# Antibody Fv variants against a bacterial RND transporter

The target is a bacterial RND transporter, with this sequence: MNHLLRTLIASTSLITTLAAAADPLPLVDAEVRKVDTAAGKITLKHGDIPNLDMPAMTMVFQVRNPATLPPLKVGDQVRFRAEKVNGAYVASDIEPRR

The starting antibody Fv, numbered sequentially along each chain: VH: EVQLVQSGAEVKKPGESLKISCKGSGYNFKFFPTGWVRQMPGKGLEWMGIIELMIDETRYSPSFQGQVTISADKSITTAYLQWSSLKASDTAMYYCARGEDSPEGGFGHWGQGTLVTVSS VL: DIVMTQTPLSSPVTLGQPASISCRSSQSLVDSAGNSYLYWLQQRPGQPPRLLIYEGSNRASGVPDRFSGSGAGTDFTLKISRVEAEDVGVYYCMQTLEDPYTFGGGTKVEIK

A model of the two together, with the target as the first chain:
Amino acid sequence: MNHLLRTLIASTSLITTLAAAADPLPLVDAEVRKVDTAAGKITLKHGDIPNLDMPAMTMVFQVRNPATLPPLKVGDQVRFRAEKVNGAYVASDIEPRR
Amino acid sequence: EVQLVQSGAEVKKPGESLKISCKGSGYNFKFFPTGWVRQMPGKGLEWMGIIELMIDETRYSPSFQGQVTISADKSITTAYLQWSSLKASDTAMYYCARGEDSPEGGFGHWGQGTLVTVSS
Amino acid sequence: DIVMTQTPLSSPVTLGQPASISCRSSQSLVDSAGNSYLYWLQQRPGQPPRLLIYEGSNRASGVPDRFSGSGAGTDFTLKISRVEAEDVGVYYCMQTLEDPYTFGGGTKVEIK
């Protein structure tokens, strides 16, 4: 009984908290270093990611929407958002920098 | 200062189990992959595999798939290499190494090595 | 698997003279953007490997400027412009383009 209630409340709060946080995750500048469309992964040389306490570095991320990967090329200057989902670090909203 | 400190030398018999460790310090452990490299006596280097905690992924060289287990404990910033049943042919030096600023994971920092001797 | 072939196997050198080590890969290690997946390591006697050169040509932190890496595609070279006693050891090339990561067979540099 209490386990099921805590599970439901936690799931609802997580989903609602992410959406209700209102402020989108920060956009971070990056350069595309590697694209692995088959595995849904991207390697980014990125600036500081404050919401993750992650300094500027080059790291591999899972991509939230792998369908966005085929247009990307190594060397592309992009910006993106990052977050932790189910223990893994995920890149989303990857777009060209102007 | 980035450091990788490995557990001490081991002398084992065939059939015994073993788990050796590699403790990382001076960096955020979960953001960098940790690889394992074997060097058999008088021989070159062999990549055994790598653990990438950022994407919750462990990869093995085909030569070592099913022969060893690579794991990590983020809470103590430690990576592990383990055997369920050692063979005499497992006698070697084992290094851990951290993937570096290179976007493709070159090994810029190395542990001091753990000598494993397996003999009857 | 990408095969990495190093030559020579042994390079005895007079102190102060240059050394040149070749690494040849079975497929290109440079992508269309010019990124190289080739690395050079030094292993001094009784010591762990040490990164010398990353991404084909960049010296790692603390590596003296007498070490230089060059090459592209499948052919790479490590040069030591003036060999010093501390340069004795085995040098390995390594690729990280694809799994499994593979190493060359090593080149032993020694003082004659």
């Amino acid at each position: 009984m209490n386990h099921l209630l805590r599970t439901l409340i936690a799931s609802t709060s997580l989903i609602t908290t992410l959406a209700a946080a209102a402020d989108p995750l920060p956009l971070v500048d990056a350069e595309v270093r590697k694209v692995d469309t088959a595995a849904g992964k991207i390697t980014l040389k990125h600036g500081d990611i404050p919401n993750l306490d992650m300094p500027a570095m080059t790291m591999v991320f899972q991509v939230r929407n792998p369908a966005t990967l085929p247009p990307l090329k190594v060397g592309d200057q992009v910006r993106f958002r990052a977050e932790k989902v189910n223990g893994a670090y995920v890149a989303s909203d990857i777009e060209p920098r102007r | 200062e980035v450091q990788l400190v490995q557990s001490g030398a081991e002398v084992k018999k065939p059939g015994e189990s073993l788990k050796i460790s590699c403790k990382g310090s001076g960096y955020n452990f979960k953001f960098f992959p940790t690889g394992w490299v074997r060097q058999m006596p008088g021989k070159g280097l062999e990549w055994m595999g790598i653990i990438e905690l950022m994407i919750d992924e462990t990869r093995y060289s085909p030569s070592f798939q099913g022969q060893v287990t690579i794991s990590a404990d983020k809470s103590i910033t430690t990576a592990y290499l383990q055997w369920s049943s050692l063979k005499a042919s497992d006698t070697a030096m084992y290094y851990c190494a951290r993937g570096e600023d290179s976007p493709e994971g070159g090994f810029g920092h190395w542990g001091q090595g753990t000598l494993v001797t397996v003999s009857s | 698997d990408i095969v990495m072939t190093q030559t020579p196997l042994s390079s005895p050198v007079t102190l102060g003279q240059p050394a040149s080590i070749s690494c040849r890969s079975s497929q290109s290690l440079v992508d269309s953007a010019g990124n190289s997946y080739l690395y050079w390591l030094q292993q001094r006697p009784g010591q762990p490997p040490r990164l010398l050169i990353y991404e084909g040509s960049n010296r790692a932190s603390g590596v003296p400027d007498r070490f230089s890496g060059s090459g592209a595609g499948t052919d790479f070279t490590l040069k030591i412009s003036r060999v010093e006693a501390e340069d004795v050891g085995v040098y390995y090339c390594m690729q990280t383009l694809e799994d499994p990561y593979t190493f060359g067979g090593g080149t032993k540099v020694e003082i004659k």

The structures and every effect on binding below are computed predictions, not measurements.

## 1. Heavy-chain Glu57→Arg

Note on heavy-chain Glu57→Arg: predicted binding goes down. In the starting design, this CDR-H2 glutamate forms a salt bridge with target Lys41. The mutant cannot be placed reliably on the target, so its contacts are unknown, but reversing the charge plausibly turns attraction into repulsion. The starting design remains the running best.

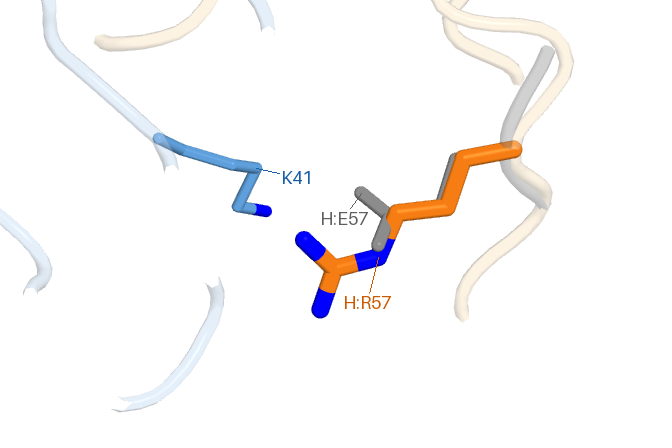
Heavy-chain Glu57→Arg laid onto the earlier pose, with the old side chain in gray, the new one in orange and target Lys41 in blue. Here and below, any dashes link polar atoms that lie close in one sampled model; the text counts only contacts that most of the models share.

## 2. Light-chain Glu55→Tyr

With light-chain Glu55→Tyr in place, the binder is predicted to underperform the running best. The CDR-L2 glutamate only grazes target Arg33, yet the tyrosine mutant has no dependable pose. Opposite charges attract without close packing, so losing the acid may matter, as may adding bulk. We keep glutamate.

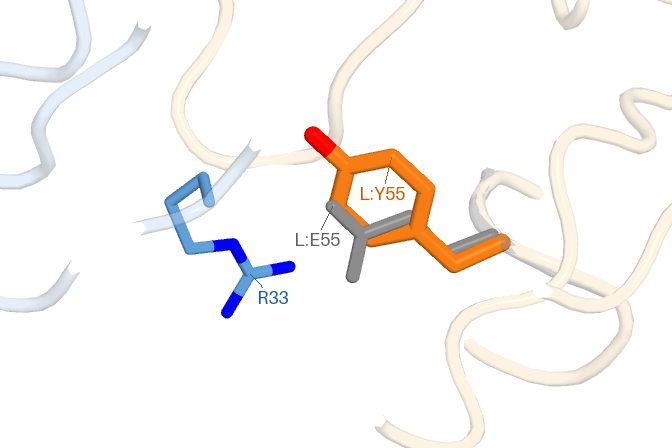
Light-chain Glu55→Tyr laid onto the earlier pose, with target Arg33.

## 3. Light-chain Glu55→Thr

If we introduce light-chain Glu55→Thr, what we see is looser predicted binding. Again the binder's placement becomes uncertain. Since small and large neutral replacements both fare worse, the missing negative charge near target Arg33 is a likelier cause than size. Glutamate stays.

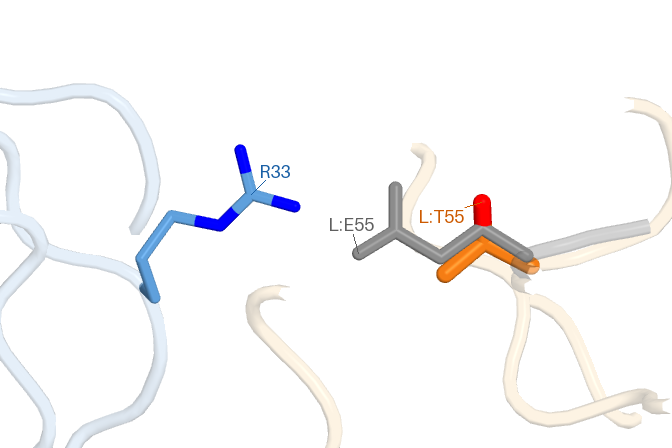
Light-chain Glu55→Thr laid onto the earlier pose, with target Arg33.

## 4. Heavy-chain Leu53→Phe

Note on heavy-chain Leu53→Phe: predicted binding goes up. The CDR-H2 leucine brushes target Gly87, while phenylalanine brushes target Tyr89 as well. Elsewhere, heavy-chain Phe32 gains packing against target Met59, heavy-chain Glu104 meets target Thr43, and heavy-chain Arg59 no longer sits close to the like-charged target Lys41. The benefit may therefore be indirect. This mutant becomes the running best.

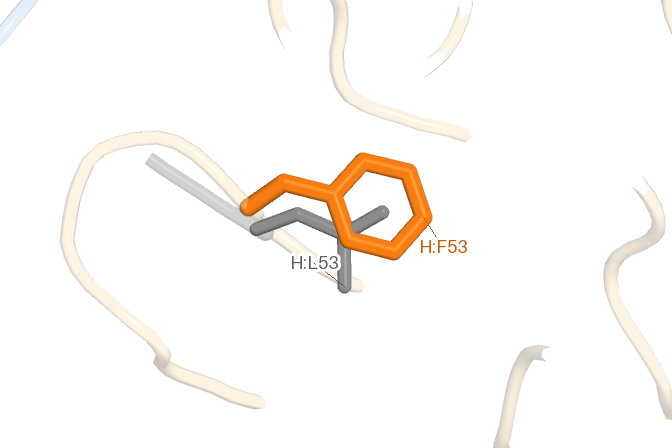
Heavy-chain Leu53→Phe, with no target residue near enough to be drawn.

## 5. Heavy-chain Asp101→Asn

With heavy-chain Asp101→Asn in place, the binder is expected to fall short of the running best. The CDR-H3 aspartate rests against target Met57, whereas the mutant yields no trustworthy pose. Asparagine has nearly the same shape, which suggests that the charge or hydrogen-bonding pattern matters, perhaps for holding the loop in position. We retain aspartate.

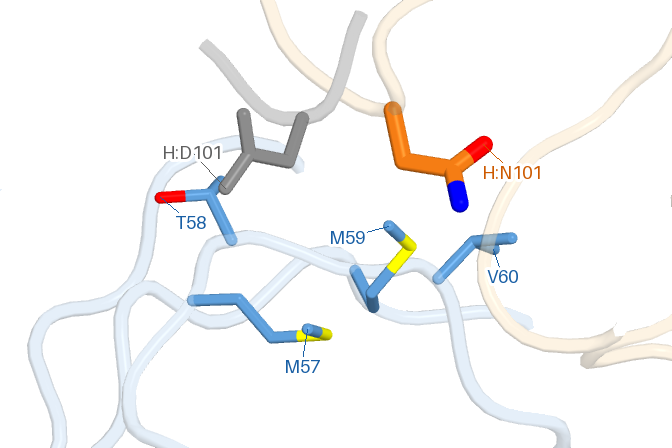
Heavy-chain Asp101→Asn laid onto the earlier pose, with target Met57, Thr58, Met59 and Val60.

## 6. Heavy-chain Lys30→Gln and light-chain Ala33→Ile

If we introduce heavy-chain Lys30→Gln and light-chain Ala33→Ile together, we see tighter predicted binding. In CDR-H1, lysine only skims target Tyr89, but glutamine hydrogen-bonds to target Lys84 and Tyr89. Its neutral amide can accept a hydrogen bond from a lysine that the old side chain would repel. In CDR-L1, the larger isoleucine keeps alanine's contact with target Val74 and reaches target Gly75.

Meanwhile, heavy-chain Arg59 returns to the vicinity of target Lys41, and heavy-chain Glu104 loses its packing with target Thr43. Both mutations carry forward, and we cannot divide the credit between them.

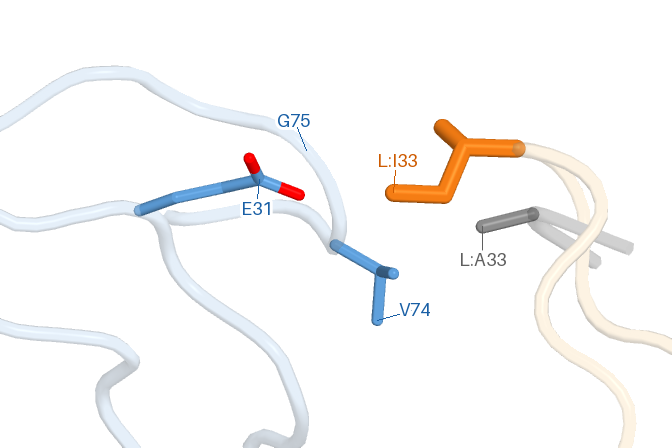
Light-chain Ala33→Ile, with target Glu31, Val74 and Gly75.

## 7. Heavy-chain Glu57→Tyr

Note on heavy-chain Glu57→Tyr: computed binding goes down. Tyrosine lies against target Lys41 but cannot replace the salt bridge. Packing also disappears between heavy-chain Phe32 and target Met59, and between heavy-chain Met54 and target Met54 and Phe61. Together with the arginine mutant, this suggests that the position needs its negative charge, so glutamate stays.

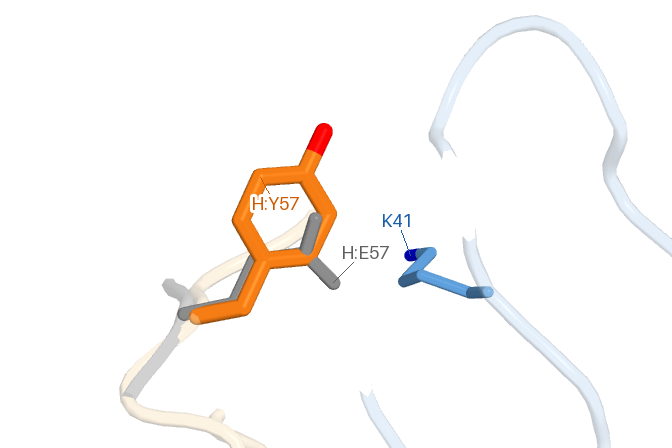
Heavy-chain Glu57→Tyr, with target Lys41.

## 8. Heavy-chain Glu104→Ile and light-chain Glu55→Gln

With heavy-chain Glu104→Ile and light-chain Glu55→Gln in place, the binder is predicted to underperform the running best by a wide margin. The CDR-H3 glutamate lightly touches target Lys34 and Thr43, while isoleucine finds no lasting partner. The light-chain glutamine still grazes target Arg33. Heavy-chain Phe32 and Met54 lose the same packing as in mutant 7.

Removing acids beside a basic patch plausibly weakens attraction, although neither mutation is tested alone. We keep neither.

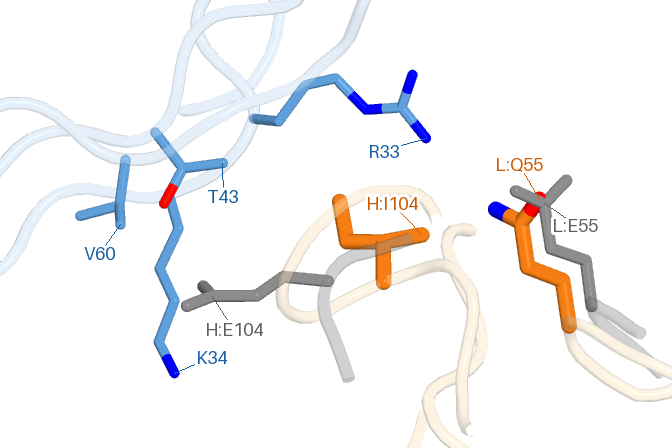
Heavy-chain Glu104→Ile and light-chain Glu55→Gln, with target Arg33, Lys34, Thr43 and Val60.

## 9. Heavy-chain Gly105→Tyr

If we introduce heavy-chain Gly105→Tyr, the prediction is tighter binding. This CDR-H3 glycine makes no consistent target contact, and tyrosine just reaches target Val60. New packing appears between heavy-chain Phe31 and target Pro55, and between heavy-chain Glu57 and target Lys41. Replacing a flexible glycine may steady the loop.

The heavy-chain Phe32 and Met54 contacts lost in mutants 7 and 8 vanish here too, so their loss alone probably does not explain those results. This mutant becomes the running best.

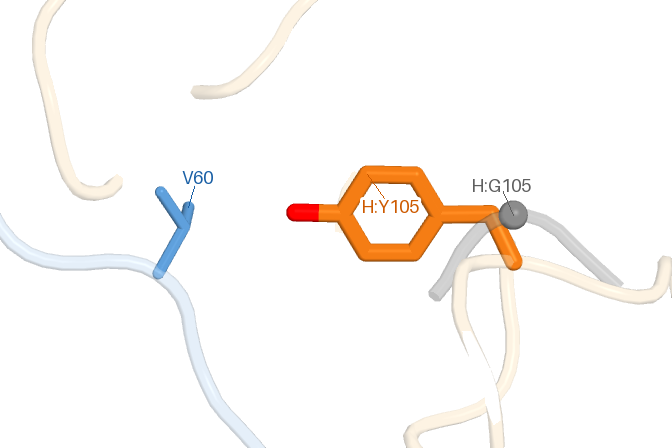
Heavy-chain Gly105→Tyr, with target Val60.

## 10. Heavy-chain Met54→Phe

Note on heavy-chain Met54→Phe: predicted binding goes down sharply. The CDR-H2 methionine packs against target Met59, and its backbone hydrogen-bonds to that of target Tyr89. Phenylalanine preserves these interactions and adds packing with target Val60 and Tyr89, while heavy-chain Glu57 loses packing with target Lys41. These contacts do not explain so large a drop; perhaps a rigid ring fits less well than a flexible chain. We keep methionine.

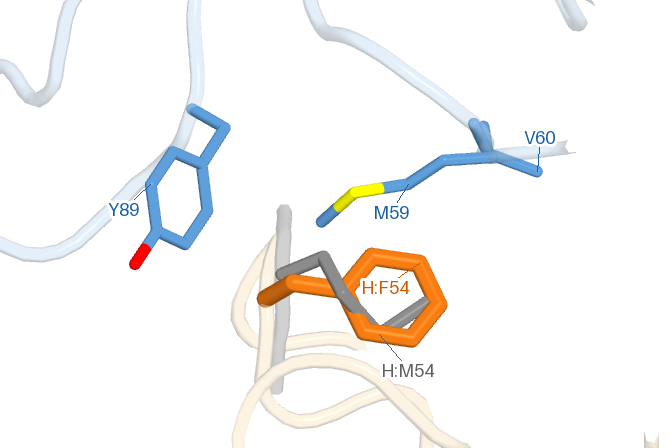
Heavy-chain Met54→Phe, with target Met59, Val60 and Tyr89.

## 11. Heavy-chain Phe31→Trp

With heavy-chain Phe31→Trp in place, the binder is predicted to outbind the running best. The CDR-H1 phenylalanine already covers target Met54, Pro55, Met57 and Tyr89. Tryptophan keeps them all, extends to target Asp53 and hydrogen-bonds to target Tyr89. Heavy-chain Met54 also gains packing with target Val60 and Tyr89. A broader ring bearing a hydrogen-bond donor seems well suited to this mostly nonpolar patch, and the mutation carries forward.

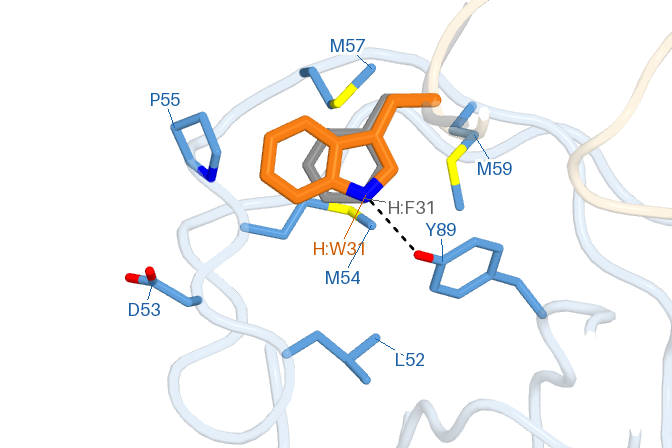
Heavy-chain Phe31→Trp, with target Leu52, Asp53, Met54, Pro55, Met57, Met59 and Tyr89.

## 12. Light-chain Ser32→Tyr

If we introduce light-chain Ser32→Tyr, we see looser modelled binding. The CDR-L1 serine scarcely meets target Val74, whereas tyrosine packs against it and hydrogen-bonds to its backbone. However, light-chain Ile33 loses target Gly75, and heavy-chain Met54 loses its packing with target Tyr89. The local gain may come at the expense of the wider fit. Serine stays.

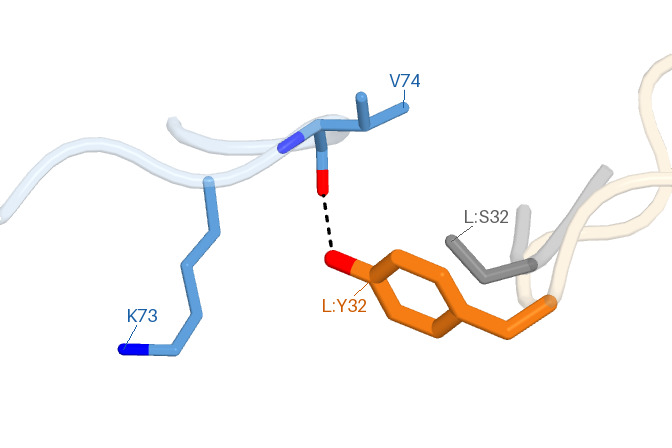
Light-chain Ser32→Tyr, with target Lys73 and Val74.

## 13. Heavy-chain Ile55→Ala and Pro103→Tyr

Note on heavy-chain Ile55→Ala with Pro103→Tyr: predicted binding falls steeply. The CDR-H2 isoleucine lies across target Val60, Phe61 and Gln62, and its backbone hydrogen-bonds to Gln62. Alanine instead makes only a backbone hydrogen bond to target Lys41. In CDR-H3, neither proline nor tyrosine has a stable target contact.

The binder shifts, breaking the hydrogen bond from heavy-chain Gln30 to target Lys84 and separating heavy-chain Trp31 from target Asp53 and heavy-chain Met54 from target Val60. Loss of a hydrophobic anchor is a plausible cause, but replacing proline could also reshape its loop. Neither mutation is kept.

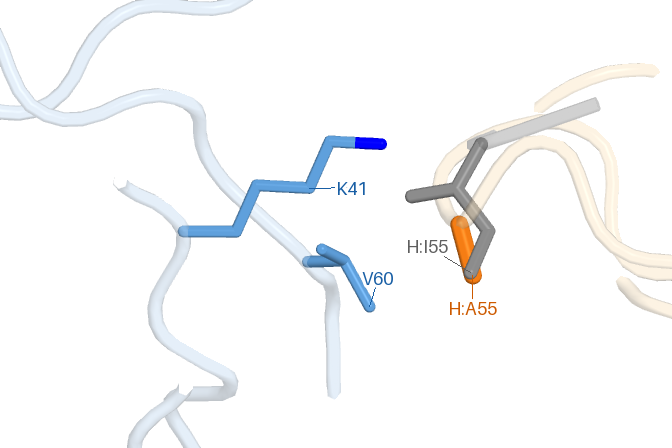
Heavy-chain Ile55→Ala, with the old binder laid onto the new pose and target Lys41 and Val60 shown.

## 14. Heavy-chain Phe53→Leu

With heavy-chain Phe53→Leu in place, the binder is expected to outbind the running best. Either residue only brushes target Gly87, but with leucine, heavy-chain Gln30 gains a hydrogen bond to the target Gly87 backbone and packs against target Tyr89.

This reverses mutant 4, yet each direction is favored in its own setting. The preference probably depends on neighbors such as heavy-chain Gln30 and Trp31, which are absent from that earlier mutant. Leucine carries forward.

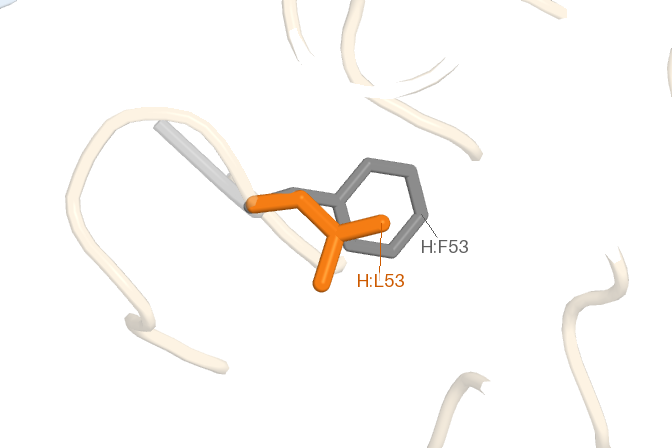
Heavy-chain Phe53→Leu, with no target residue near enough to be drawn.

## 15. Light-chain Ile33→Lys

If we introduce light-chain Ile33→Lys, predicted binding holds about steady. Like isoleucine, lysine rests against target Val74 and Gly75, presumably using the hydrocarbon part of its side chain. The added charge brings no evident advantage, and the running best is unchanged.

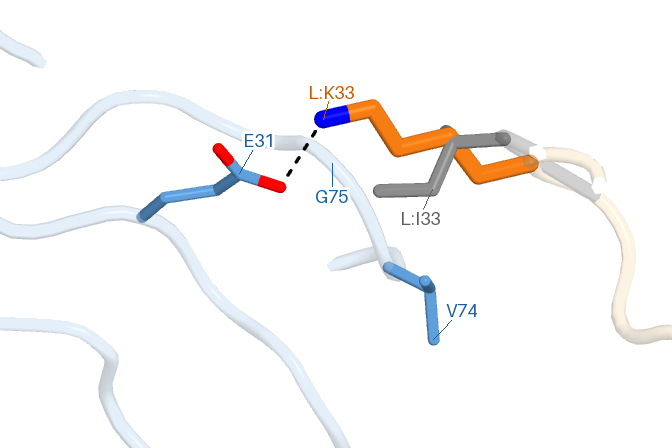
Light-chain Ile33→Lys, with target Glu31, Val74 and Gly75.

## 16. Light-chain Ile33→Thr

Note on light-chain Ile33→Thr: computed binding stays roughly put. Threonine keeps target Val74, gives up target Gly75 and hydrogen-bonds to target Arg33. That arginine also gains packing from light-chain Asn35 and a hydrogen bond from light-chain Tyr37. The new interactions may simply offset the lost one. We keep isoleucine.

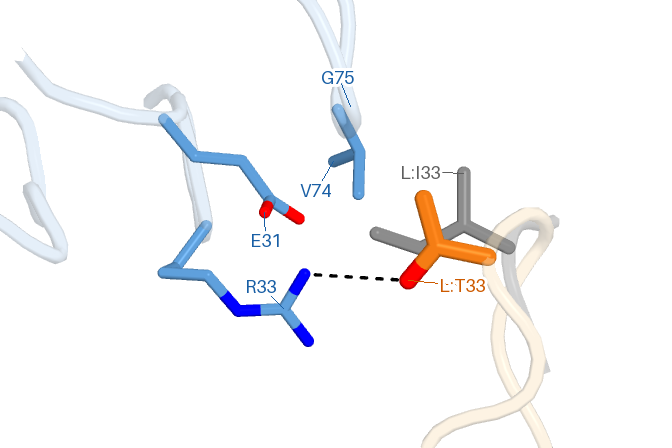
Light-chain Ile33→Thr, with target Glu31, Arg33, Val74 and Gly75.

## 17. Heavy-chain Met54→Leu

With heavy-chain Met54→Leu in place, the binder is predicted to fall far below the running best. Leucine retains the packing with target Met59, Val60 and Tyr89, and the backbone hydrogen bond to Tyr89. The losses lie elsewhere: the salt bridge from heavy-chain Glu52 to target Lys41, and the hydrogen bonds from heavy-chain Lys74 and Asp101 to the backbones of target Gly87 and Thr58, respectively.

Since a ring and a branched chain both fare much worse, the slender, unbranched methionine may be what lets the surrounding interface settle. It stays.

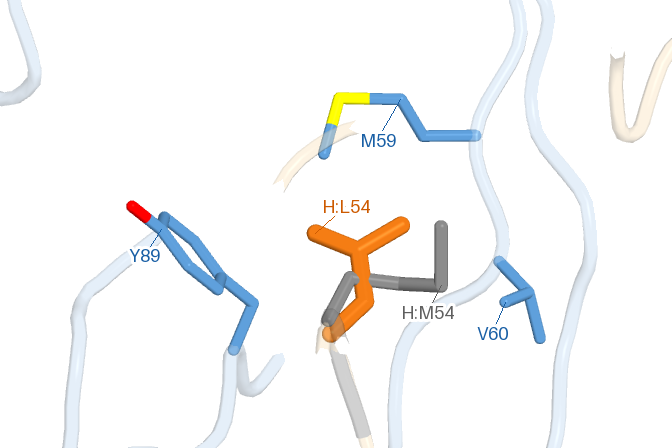
Heavy-chain Met54→Leu, with target Met59, Val60 and Tyr89.

## What this target wants from a binder

The best design overall is mutant 14: VH: EVQLVQSGAEVKKPGESLKISCKGSGYNFQWFPTGWVRQMPGKGLEWMGIIELMIDETRYSPSFQGQVTISADKSITTAYLQWSSLKASDTAMYYCARGEDSPEYGFGHWGQGTLVTVSS VL: DIVMTQTPLSSPVTLGQPASISCRSSQSLVDSIGNSYLYWLQQRPGQPPRLLIYEGSNRASGVPDRFSGSGAGTDFTLKISRVEAEDVGVYYCMQTLEDPYTFGGGTKVEIK

It carries heavy-chain Lys30→Gln, Phe31→Trp and Gly105→Tyr, plus light-chain Ala33→Ile. Its interface is modelled with confidence, and its predicted binding is far better than that of the starting design.

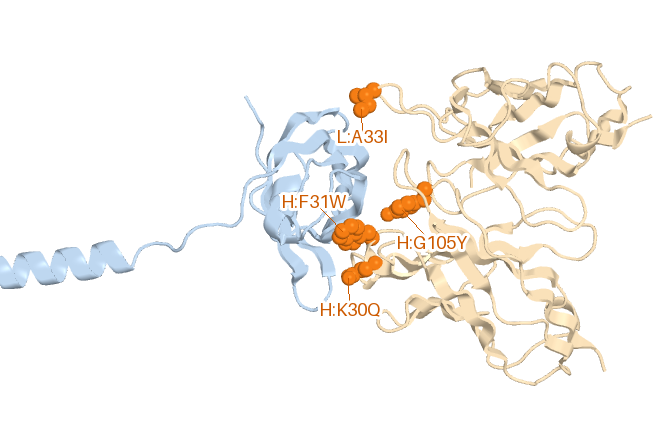
The final complex, with the target in pale blue, the binder in pale orange and the side chains that differ from the start as orange spheres.

The predictions favor a hydrophobic center supplied by the heavy chain. This means a broad aromatic at position 31 against target Met54, Pro55, Met57 and Tyr89, methionine at 54 against target Met59, Val60 and Tyr89, and probably a substantial aliphatic residue at 55 along target Val60 to Gln62. They also favor heavy-chain tyrosine over glycine at 105. Heavy-chain Gln30 adds hydrogen bonds to target Lys84 and Gly87, though its benefit is not isolated.

Around that center, the predictions favor acids facing the target's basic residues: heavy-chain Glu57, joined by Glu52, at target Lys41, and light-chain Glu55 and probably heavy-chain Glu104 near target Arg33. Aspartate is preferred to asparagine at heavy-chain 101, beside target Met57 and Thr58. Light-chain 33 accepts isoleucine, lysine or threonine, while the choice at heavy-chain 53 depends on context.

The predictions argue against neutralizing or reversing the tested acids, replacing heavy-chain Met54 with leucine or phenylalanine, pairing heavy-chain Ile55→Ala with Pro103→Tyr, and placing tyrosine at light-chain 32. Extra local contact is not enough when it disturbs the fit elsewhere.